# Shaping a nanobody against a bacterial PilZ domain-containing protein

The surface covered by our starting nanobody mixed greasy and charged chemistry. On the target, a bacterial PilZ domain-containing protein, a helix presented a phenylalanine and a lysine, while nearby strands offered hydrophobic side chains, glutamates and an accessible stretch of backbone.

The target sequence: MKGNKVEISLNTPILIEVHEGEGPHKTREEAVTRIVGTVLDVSEAGLTVEWSELYNERRQKLAPPRRWVFLPLFKIDHCTALS

The starting nanobody: DVQLVESGGGLVQAGGSLRLSCAASGFTFSSNDMYWGRQAPGKGREWVSGIRGDGSKTAYASSVKGRFTISRDNAKNTLYLQMNNLKPEDTALYYCVKERKISLDYPDDDYGYYYWGQGTQVTVSS

The predicted pose of the binder on its target:
């Protein structure tokens, strides 16, 4: 699994701020429910993933503000290897 | 202000027990998944255990499963870690950890998705 590209569905969303329109002071909150990324580390407590694509519950692609994140096991609903 | 204040650490003999507490404030505690993490000297941070906001689900690293028990008291805004049968390899600074909202202006780091407390030292002697 380490080094594999995966798609992860989340039991609870990760909240992010995204820019809305021009300028830094207009933002909205989006709930990430799916992540596409590369597994950097695997433990029994969860996965560390370098994310490349983030999606909300309406399957709209979001701009990722972070390179990688630790996902605790119980936050992961489903994990599918893509490569 | 989010505050996470750990307590309950100390020096204990191998085979002993400790109970860690984390007093949380500045956010709705019962709506947030909470975690314990630790960092042994000279090593990176390690995830120990996690618990869902309503307490309905827990998870543990294999190295502590069966010995440690995470719990929470949402009426007291307090997270706990009961540590039994402690081993020298459990020696670490133990942190209470909370999820955070990711901001576009937040700098990248290993754990930018999480707030970490100040930590409480646990030292297990042989």
């Amino acid at each position: 699994m380490k080094g594999n590209k995966v798609e992860i569905s989340l039991n609870t969303p990760i909240l992010i701020e995204v820019h809305e329109g021009e300028g830094p002071h207009k933002t909205r909150e989006e709930a990430v429910t799916r992540i596409v990324g590369t597994v950097l580390d695997v433990s029994e407590a969860g996965l560390t993933v370098e994310w490349s694509e983030l999606y909300n519950e309406r399957r709209q692609k979001l701009a990722p503000p972070r390179r990688w994140v630790f996902l605790p096991l119980f936050k992961i609903d489903h994990c599918t290897a893509l490569s | 202000d989010v505050q996470l204040v750990e307590s309950g650490g100390g020096l204990v003999q191998a085979g002993g027990s400790l109970r860690l507490s984390c007093a949380a404030s500045g956010f709705t505690f019962s709506s947030n998944d909470m975690y314990w993490g630790r960092q042994a000297p000279g090593k990176g941070r390690e995830w120990v255990s996690g618990i869902r906001g309503d307490g309905s689900k827990t998870a543990y690293a294999s190295s502590v499963k069966g010995r440690f028990t995470i719990s929470r008291d949402n009426a007291k805004n307090t997270l706990y870690l009961q540590m039994n049968n402690l081993k020298p390899e459990d020696t670490a600074l133990y942190y209470c950890v909370k999820e955070r909202k990711i901001s576009l202006d937040y700098p990248d780091d290993d754990y930018g998705y999480y707030y970490w407390g100040q930590g409480t030292q646990v030292t297990v002697s042989s």

All structures and outcomes here were computed, so every statement about binding is a prediction rather than a measurement. Numbering runs sequentially along each chain, not by an antibody scheme. Each variant was made from, and compared with, the best so far, called the working design. Replacements were always in the binder.

## 1. Asp33 and Lys101

We began with alanine in place of Asp33 in CDR1 and glutamate in place of Lys101 in CDR3. The aspartate had touched target Phe74; the lysine had formed salt bridges with target Glu17 and Glu29.

Predicted affinity was lower, and no reliable pose emerged. Repulsion between glutamates was plausible, though either replacement could have been responsible.

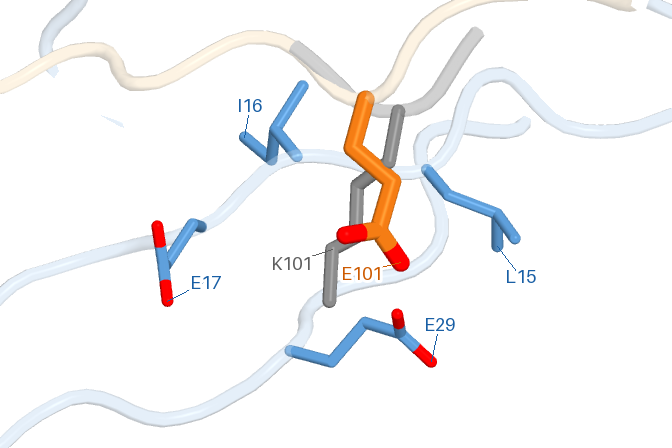
Glutamate (orange) in place of Lys101 (gray), with target Leu15, Ile16, Glu17 and Glu29 (blue). In every panel, a dashed line is a polar contact in that particular model; the discussion ignores those that don't recur across predictions.

## 2. Ile51 and Ser103

Next came tryptophan in place of Ile51 in CDR2, which had grazed target Phe74, and glutamate in place of Ser103 in CDR3, which had hydrogen-bonded to target Glu17.

Computed binding hardly moved. The tryptophan found no lasting partner, while the glutamate lay against Glu17, where packing may have offset repulsion.

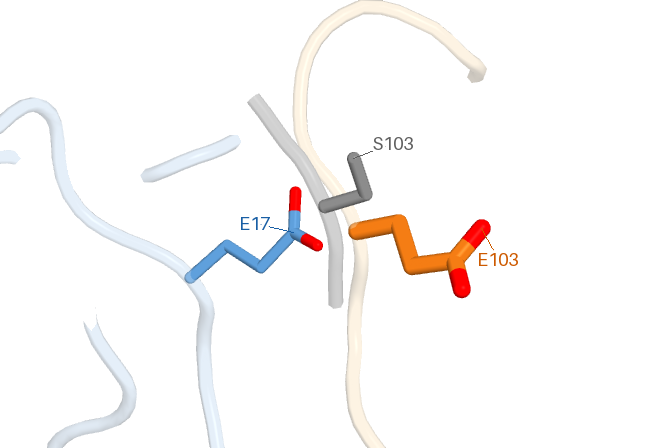
Glutamate in place of Ser103, with target Glu17.

## 3. Asp33 and Tyr106

This variant put methionine in place of Asp33, beside target Phe74, and glutamine in place of Tyr106, a CDR3 residue without a stable contact.

The calculation was indifferent. Methionine reached target Thr12, Phe74 and Lys75, and glutamine stayed unengaged. Touching more of the target brought no evident benefit.

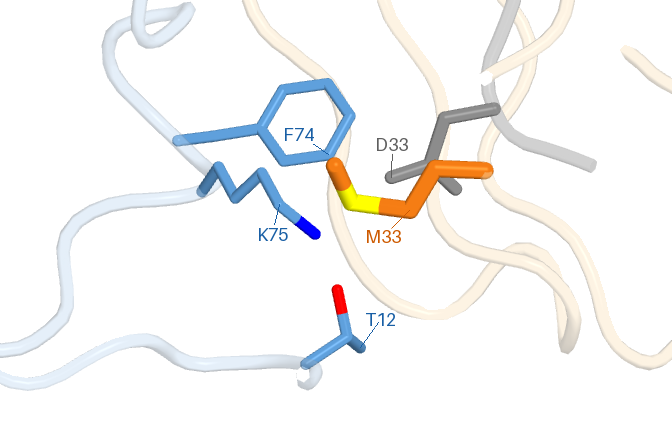
Methionine in place of Asp33, with target Thr12, Phe74 and Lys75.

## 4. Lys101 and Tyr106

Here we had valine in place of Lys101 and glutamate in place of the unengaged Tyr106. Besides forming salt bridges, the lysine had lain across target Leu15, Ile16, Glu17 and Glu29.

Predicted affinity stayed level. Valine kept the packing without the bridges, while binder Glu106 and Asp108 engaged target Arg67, perhaps compensating.

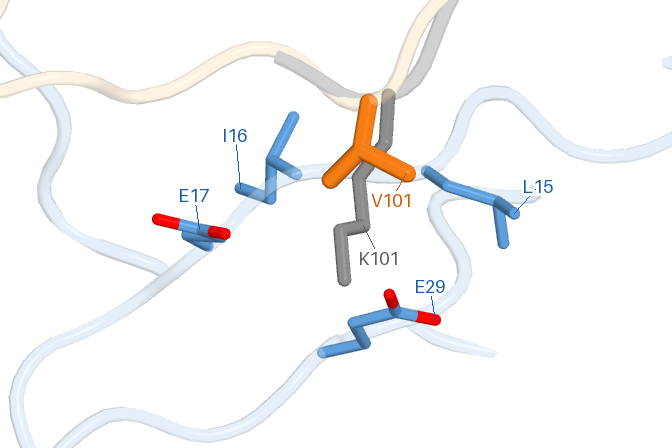
Valine in place of Lys101, with target Leu15, Ile16, Glu17 and Glu29.

## 5. Ser103 and Tyr113

CDR3 received aspartate in place of Ser103, the partner of target Glu17, and phenylalanine in place of Tyr113, which had rested on target Ile14 and Val69.

The modelled interface was about as good as before. Aspartate hydrogen-bonded to target His19 but sat near Glu17's like charge. Phenylalanine preserved the packing, suggesting that the hydroxyl was dispensable here.

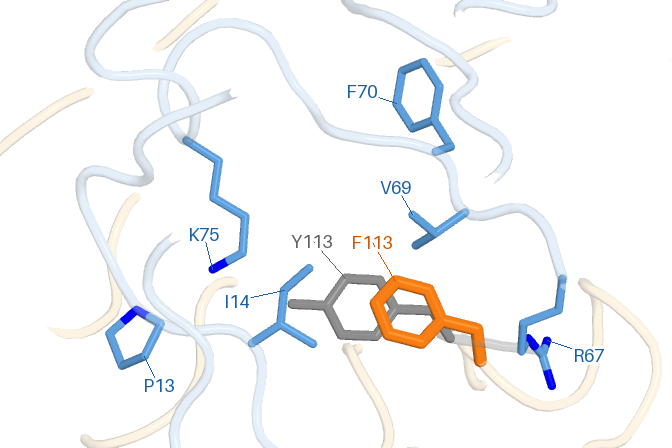
Phenylalanine in place of Tyr113, with target residues including Ile14 and Val69.

## 6. Leu104 and Tyr106

Then came arginine in place of Leu104 and glycine in place of Tyr106. Only the leucine had made steady contacts, with target Glu17, Val18, His19 and Pro65.

Computed binding went up, and this became the working design. Arginine leaned on His19, and both new residues made backbone hydrogen bonds to target Arg66. Glycine's flexibility may have helped CDR3 settle, but the two contributions could not be separated.

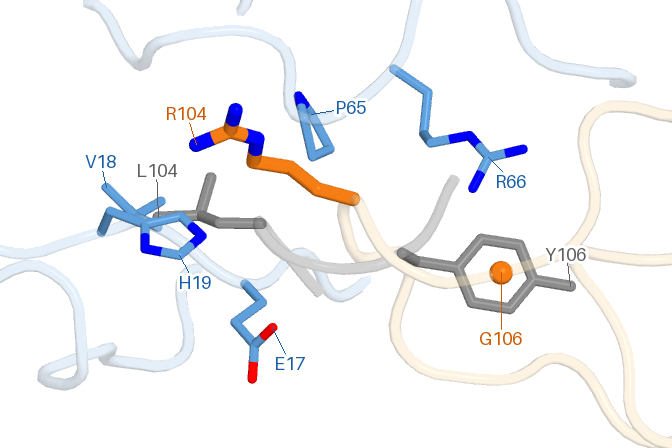
Arginine in place of Leu104 and glycine in place of Tyr106, with target residues including His19 and Arg66.

## 7. Lys57 and Lys101

The next variant carried isoleucine in place of Lys57 in CDR2, which had brushed target Asn11, and arginine in place of Lys101, which had covered target Leu15 through Glu17 and Glu29.

Predicted affinity was essentially unchanged. Isoleucine remained peripheral. Arginine kept the packing and formed a salt bridge with Glu29, apparently an adequate substitute for lysine.

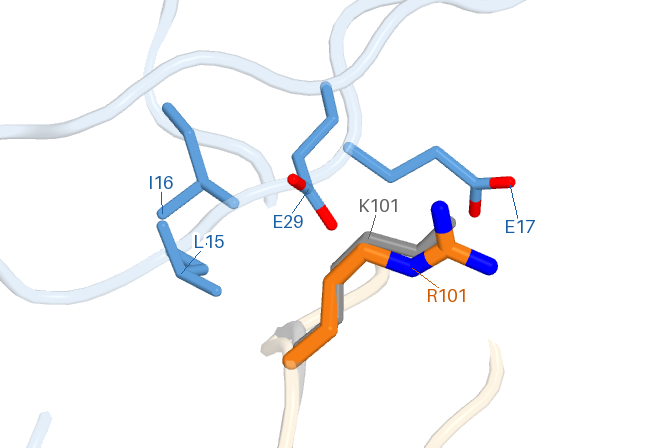
Arginine in place of Lys101, with target Leu15, Ile16, Glu17 and Glu29.

## 8. Ile51 and Arg104

Tyrosine in place of Ile51, at the fringe of target Phe74, accompanied isoleucine in place of Arg104, which had contacted target His19 and Arg66.

The calculation disfavored the pair and gave no trustworthy pose, leaving no contacts to explain why.

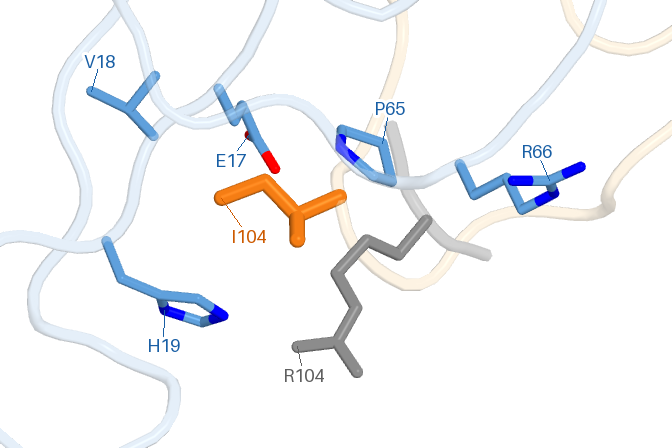
Isoleucine in place of Arg104, with target residues including His19 and Arg66.

## 9. Gly50 and Lys57

CDR2 took serine in place of Gly50 and threonine in place of Lys57. The originals had only skimmed target Phe74 and Asn11, respectively.

Computed binding went down, and the binder's placement was uncertain. Position 50 may have lacked room for a side chain, but that remained a guess.

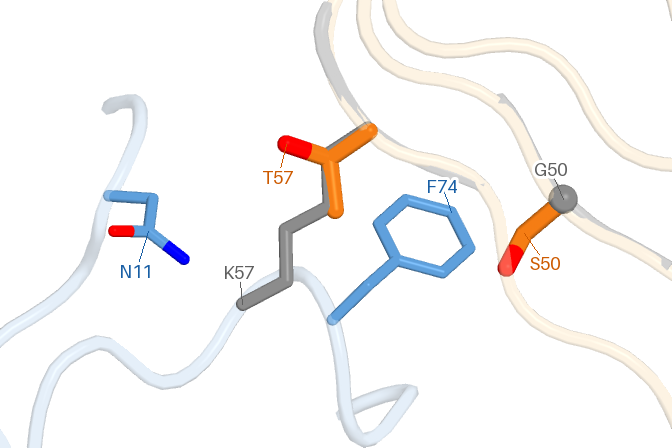
Serine in place of Gly50 and threonine in place of Lys57, laid onto the earlier pose, with target Asn11 and Phe74.

## 10. Tyr113 and Tyr114

We moved to aspartate in place of Tyr113 and glycine in place of Tyr114. These CDR3 rings had covered target Arg66, Trp68, Val69 and Pro72, and both had hydrogen-bonded to the target's backbone.

The replacements were expected to hurt. No dependable pose was found, though losing so much aromatic surface offered a likely reason.

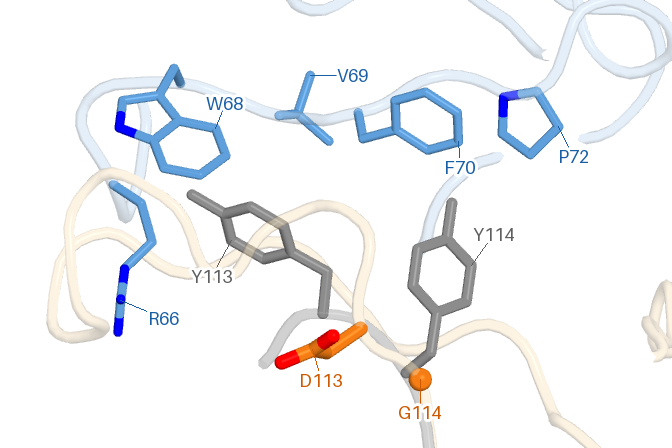
Aspartate in place of Tyr113 and glycine in place of Tyr114, laid onto the earlier pose, with target residues including Trp68 and Pro72.

## 11. Asp33 and Ala59

This variant had serine in place of Asp33 and, in CDR2, leucine in place of Ala59. Both originals had touched target Phe74, and the aspartate by now also bonded to target Thr12 and Lys75.

Predicted affinity was far higher, and both replacements were carried forward. Serine rested on Thr12, while leucine spanned target Asn11 and Phe74. Binder Tyr35 gained a hydrogen bond to Thr12, and framework Trp47 met Phe74. Fuller burial of that phenylalanine probably helped, although neither replacement was tested alone.

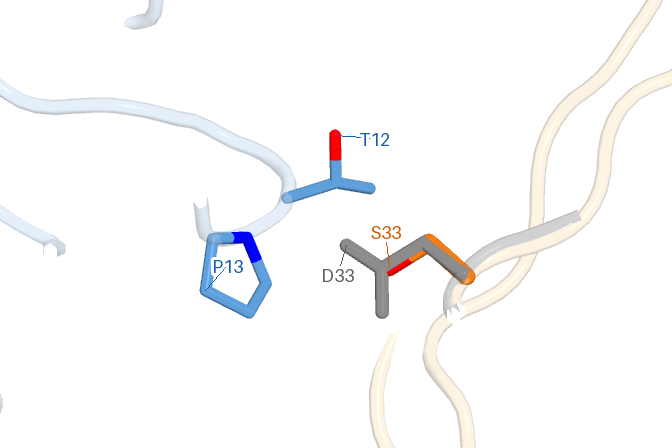
Serine in place of Asp33, with the old binder laid onto the new pose beside target Thr12 and Pro13.

## 12. Tyr35 and Lys101

Next were histidine in place of Tyr35, CDR1's contact with target Thr12 and Phe74, and isoleucine in place of Lys101, then salt-bridged to target Glu29.

The modelled interface deteriorated sharply. Histidine kept only Phe74, isoleucine packed without the bridge, and binder Leu59 lost Phe74. Since valine had been tolerated at 101 earlier, suspicion fell more on losing the tyrosine.

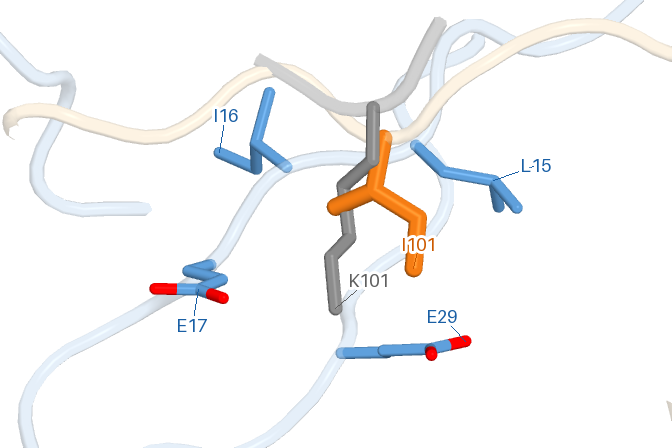
Isoleucine in place of Lys101, with target Leu15, Ile16, Glu17 and Glu29.

## 13. Ser33 and Tyr114

Alanine in place of Ser33, which had touched target Thr12, came with histidine in place of Tyr114, which had lain against target Pro72.

Predicted affinity fell. Alanine retained its contact, but histidine had no steady partner, pointing tentatively to lost packing between ring and proline.

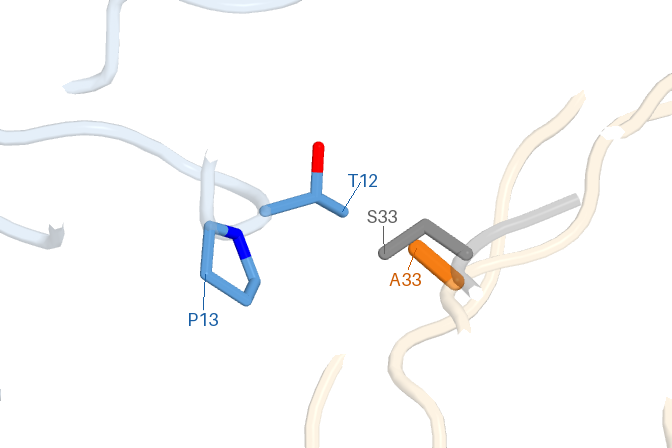
Alanine in place of Ser33, with target Thr12 and Pro13.

## 14. Leu59 and Arg104

Two starting residues returned: alanine in place of Leu59, which had covered target Asn11 and Phe74, and leucine in place of Arg104, then hydrogen-bonded to target His19.

The calculation strongly disfavored this. Alanine kept only Phe74, leucine turned to target Pro64 and Pro65, and binder Ser103 lost contacts with target Glu17 and Arg66. Both patches may have suffered.

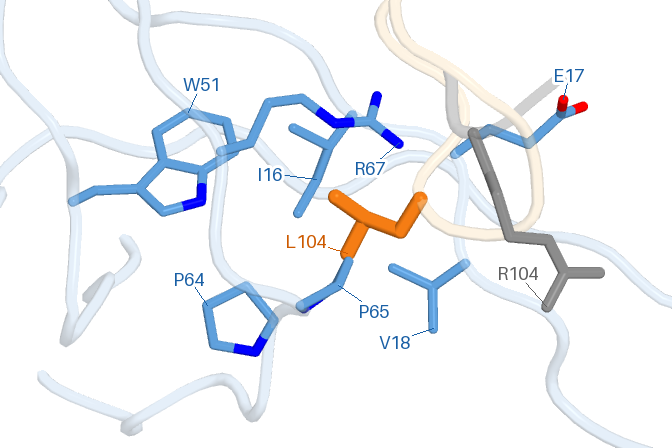
Leucine in place of Arg104, with target residues including Pro64 and Pro65.

## 15. Lys57 and Arg104

Here we had leucine in place of Lys57 and proline in place of Arg104. The originals had hydrogen-bonded to target Asn11 and His19, respectively.

Computed binding dropped. Both newcomers touched those partners without the hydrogen bonds, and binder Gly106 lost its bond to target Arg66. Nonpolar packing seemed a poor exchange.

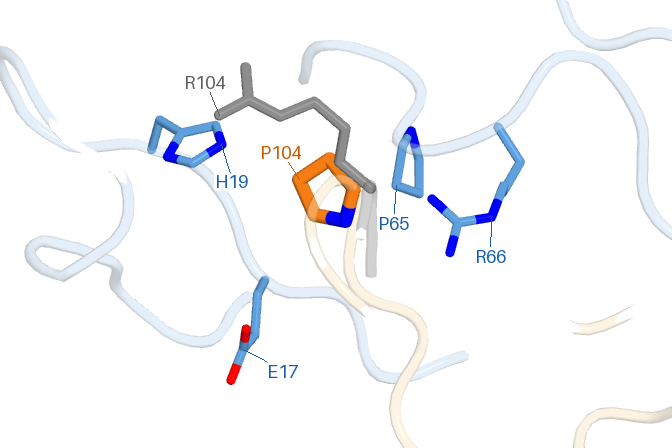
Proline in place of Arg104, with target Glu17, His19, Pro65 and Arg66.

## 16. Glu99 and Tyr114

In CDR3, valine in place of Glu99, the salt-bridge partner of target Lys75, joined tryptophan in place of Tyr114, the neighbor of target Pro72.

Predicted affinity was far lower, with no convincing pose. An unpaired Lys75, an oversized ring, or both could have been the cause.

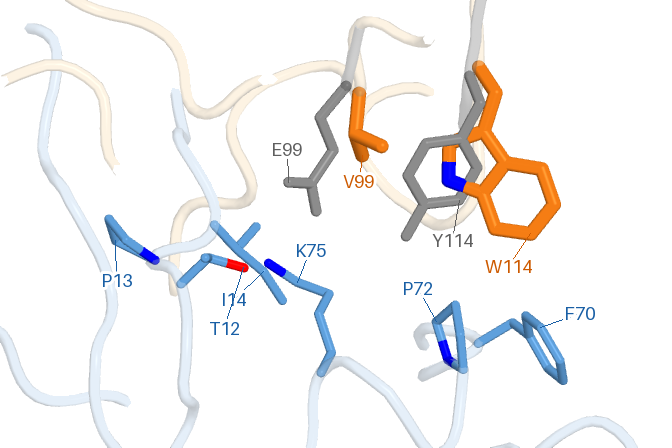
Valine in place of Glu99 and tryptophan in place of Tyr114, laid onto the earlier pose, with target residues including Pro72 and Lys75.

## 17. Asp105 and Gly106

This variant put tyrosine in place of Asp105, which had grazed target Arg66, and aspartate in place of Gly106, whose backbone had bonded to it.

The modelled interface improved, giving a new working design. Aspartate kept the backbone bond, while tyrosine made no stable contact. Binder Ser103 gained a hydrogen bond to target Glu17, and binder Arg104 reached target Pro65, suggesting an indirect effect on loop shape.

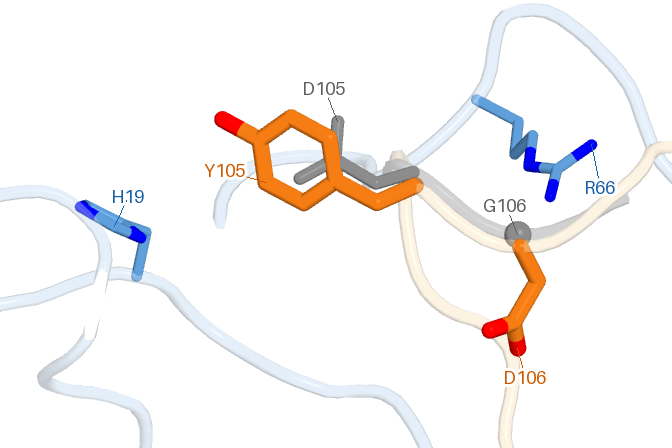
Tyrosine in place of Asp105 and aspartate in place of Gly106, with target His19 and Arg66.

## 18. Tyr105 and Asp110

CDR3 then took aspartate in place of the unengaged Tyr105 and alanine in place of Asp110, which had brushed target Trp68.

Computed binding held steady, so neither was kept. Aspartate approached the like charge of target Glu17, which lost its bond to binder Ser103, while binder Tyr111 met Trp68. These shifts may have cancelled.

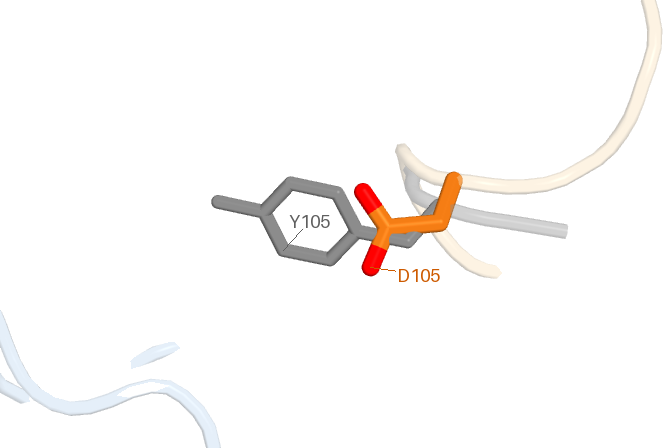
Aspartate in place of Tyr105, with no target residue near enough to draw.

## What this target wants from a binder

The best design was variant 17, carrying Ser33, Leu59, Arg104, Tyr105 and Asp106. Its predicted affinity was far above that of the start, with moderate confidence in the modelled interface.

Its sequence: DVQLVESGGGLVQAGGSLRLSCAASGFTFSSNSMYWGRQAPGKGREWVSGIRGDGSKTLYASSVKGRFTISRDNAKNTLYLQMNNLKPEDTALYYCVKERKISRYDPDDDYGYYYWGQGTQVTVSS

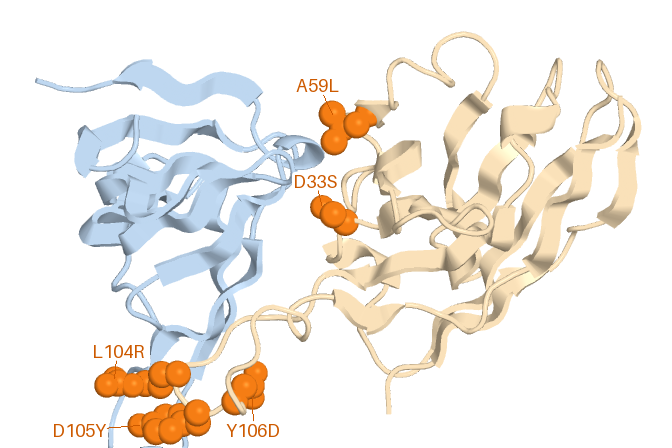
The final complex, with the target pale blue, the binder pale orange and side chains that differ from the start as orange spheres.

Around target Phe74, the predictions favored aromatic and hydrophobic cover from binder Tyr35, Trp47 and Leu59, with a small serine at 33. They also favored an acid at 99 facing target Lys75, tyrosine at 114 against target Pro72, and lysine at 57 bonding to target Asn11.

Along the strand, binder Ile102 paired its backbone with target Leu15 and Glu17. Position 101 accepted lysine, arginine or valine, while the preferred loop had arginine at 104 and backbone bonds from 103 and 106 to target Arg66.

The calculation disfavored variants with an acid at 101, nonpolar replacements for Glu99 or Arg104, or smaller residues at 35 and 114. Because replacements always came in pairs, each of these single-position preferences remained an inference.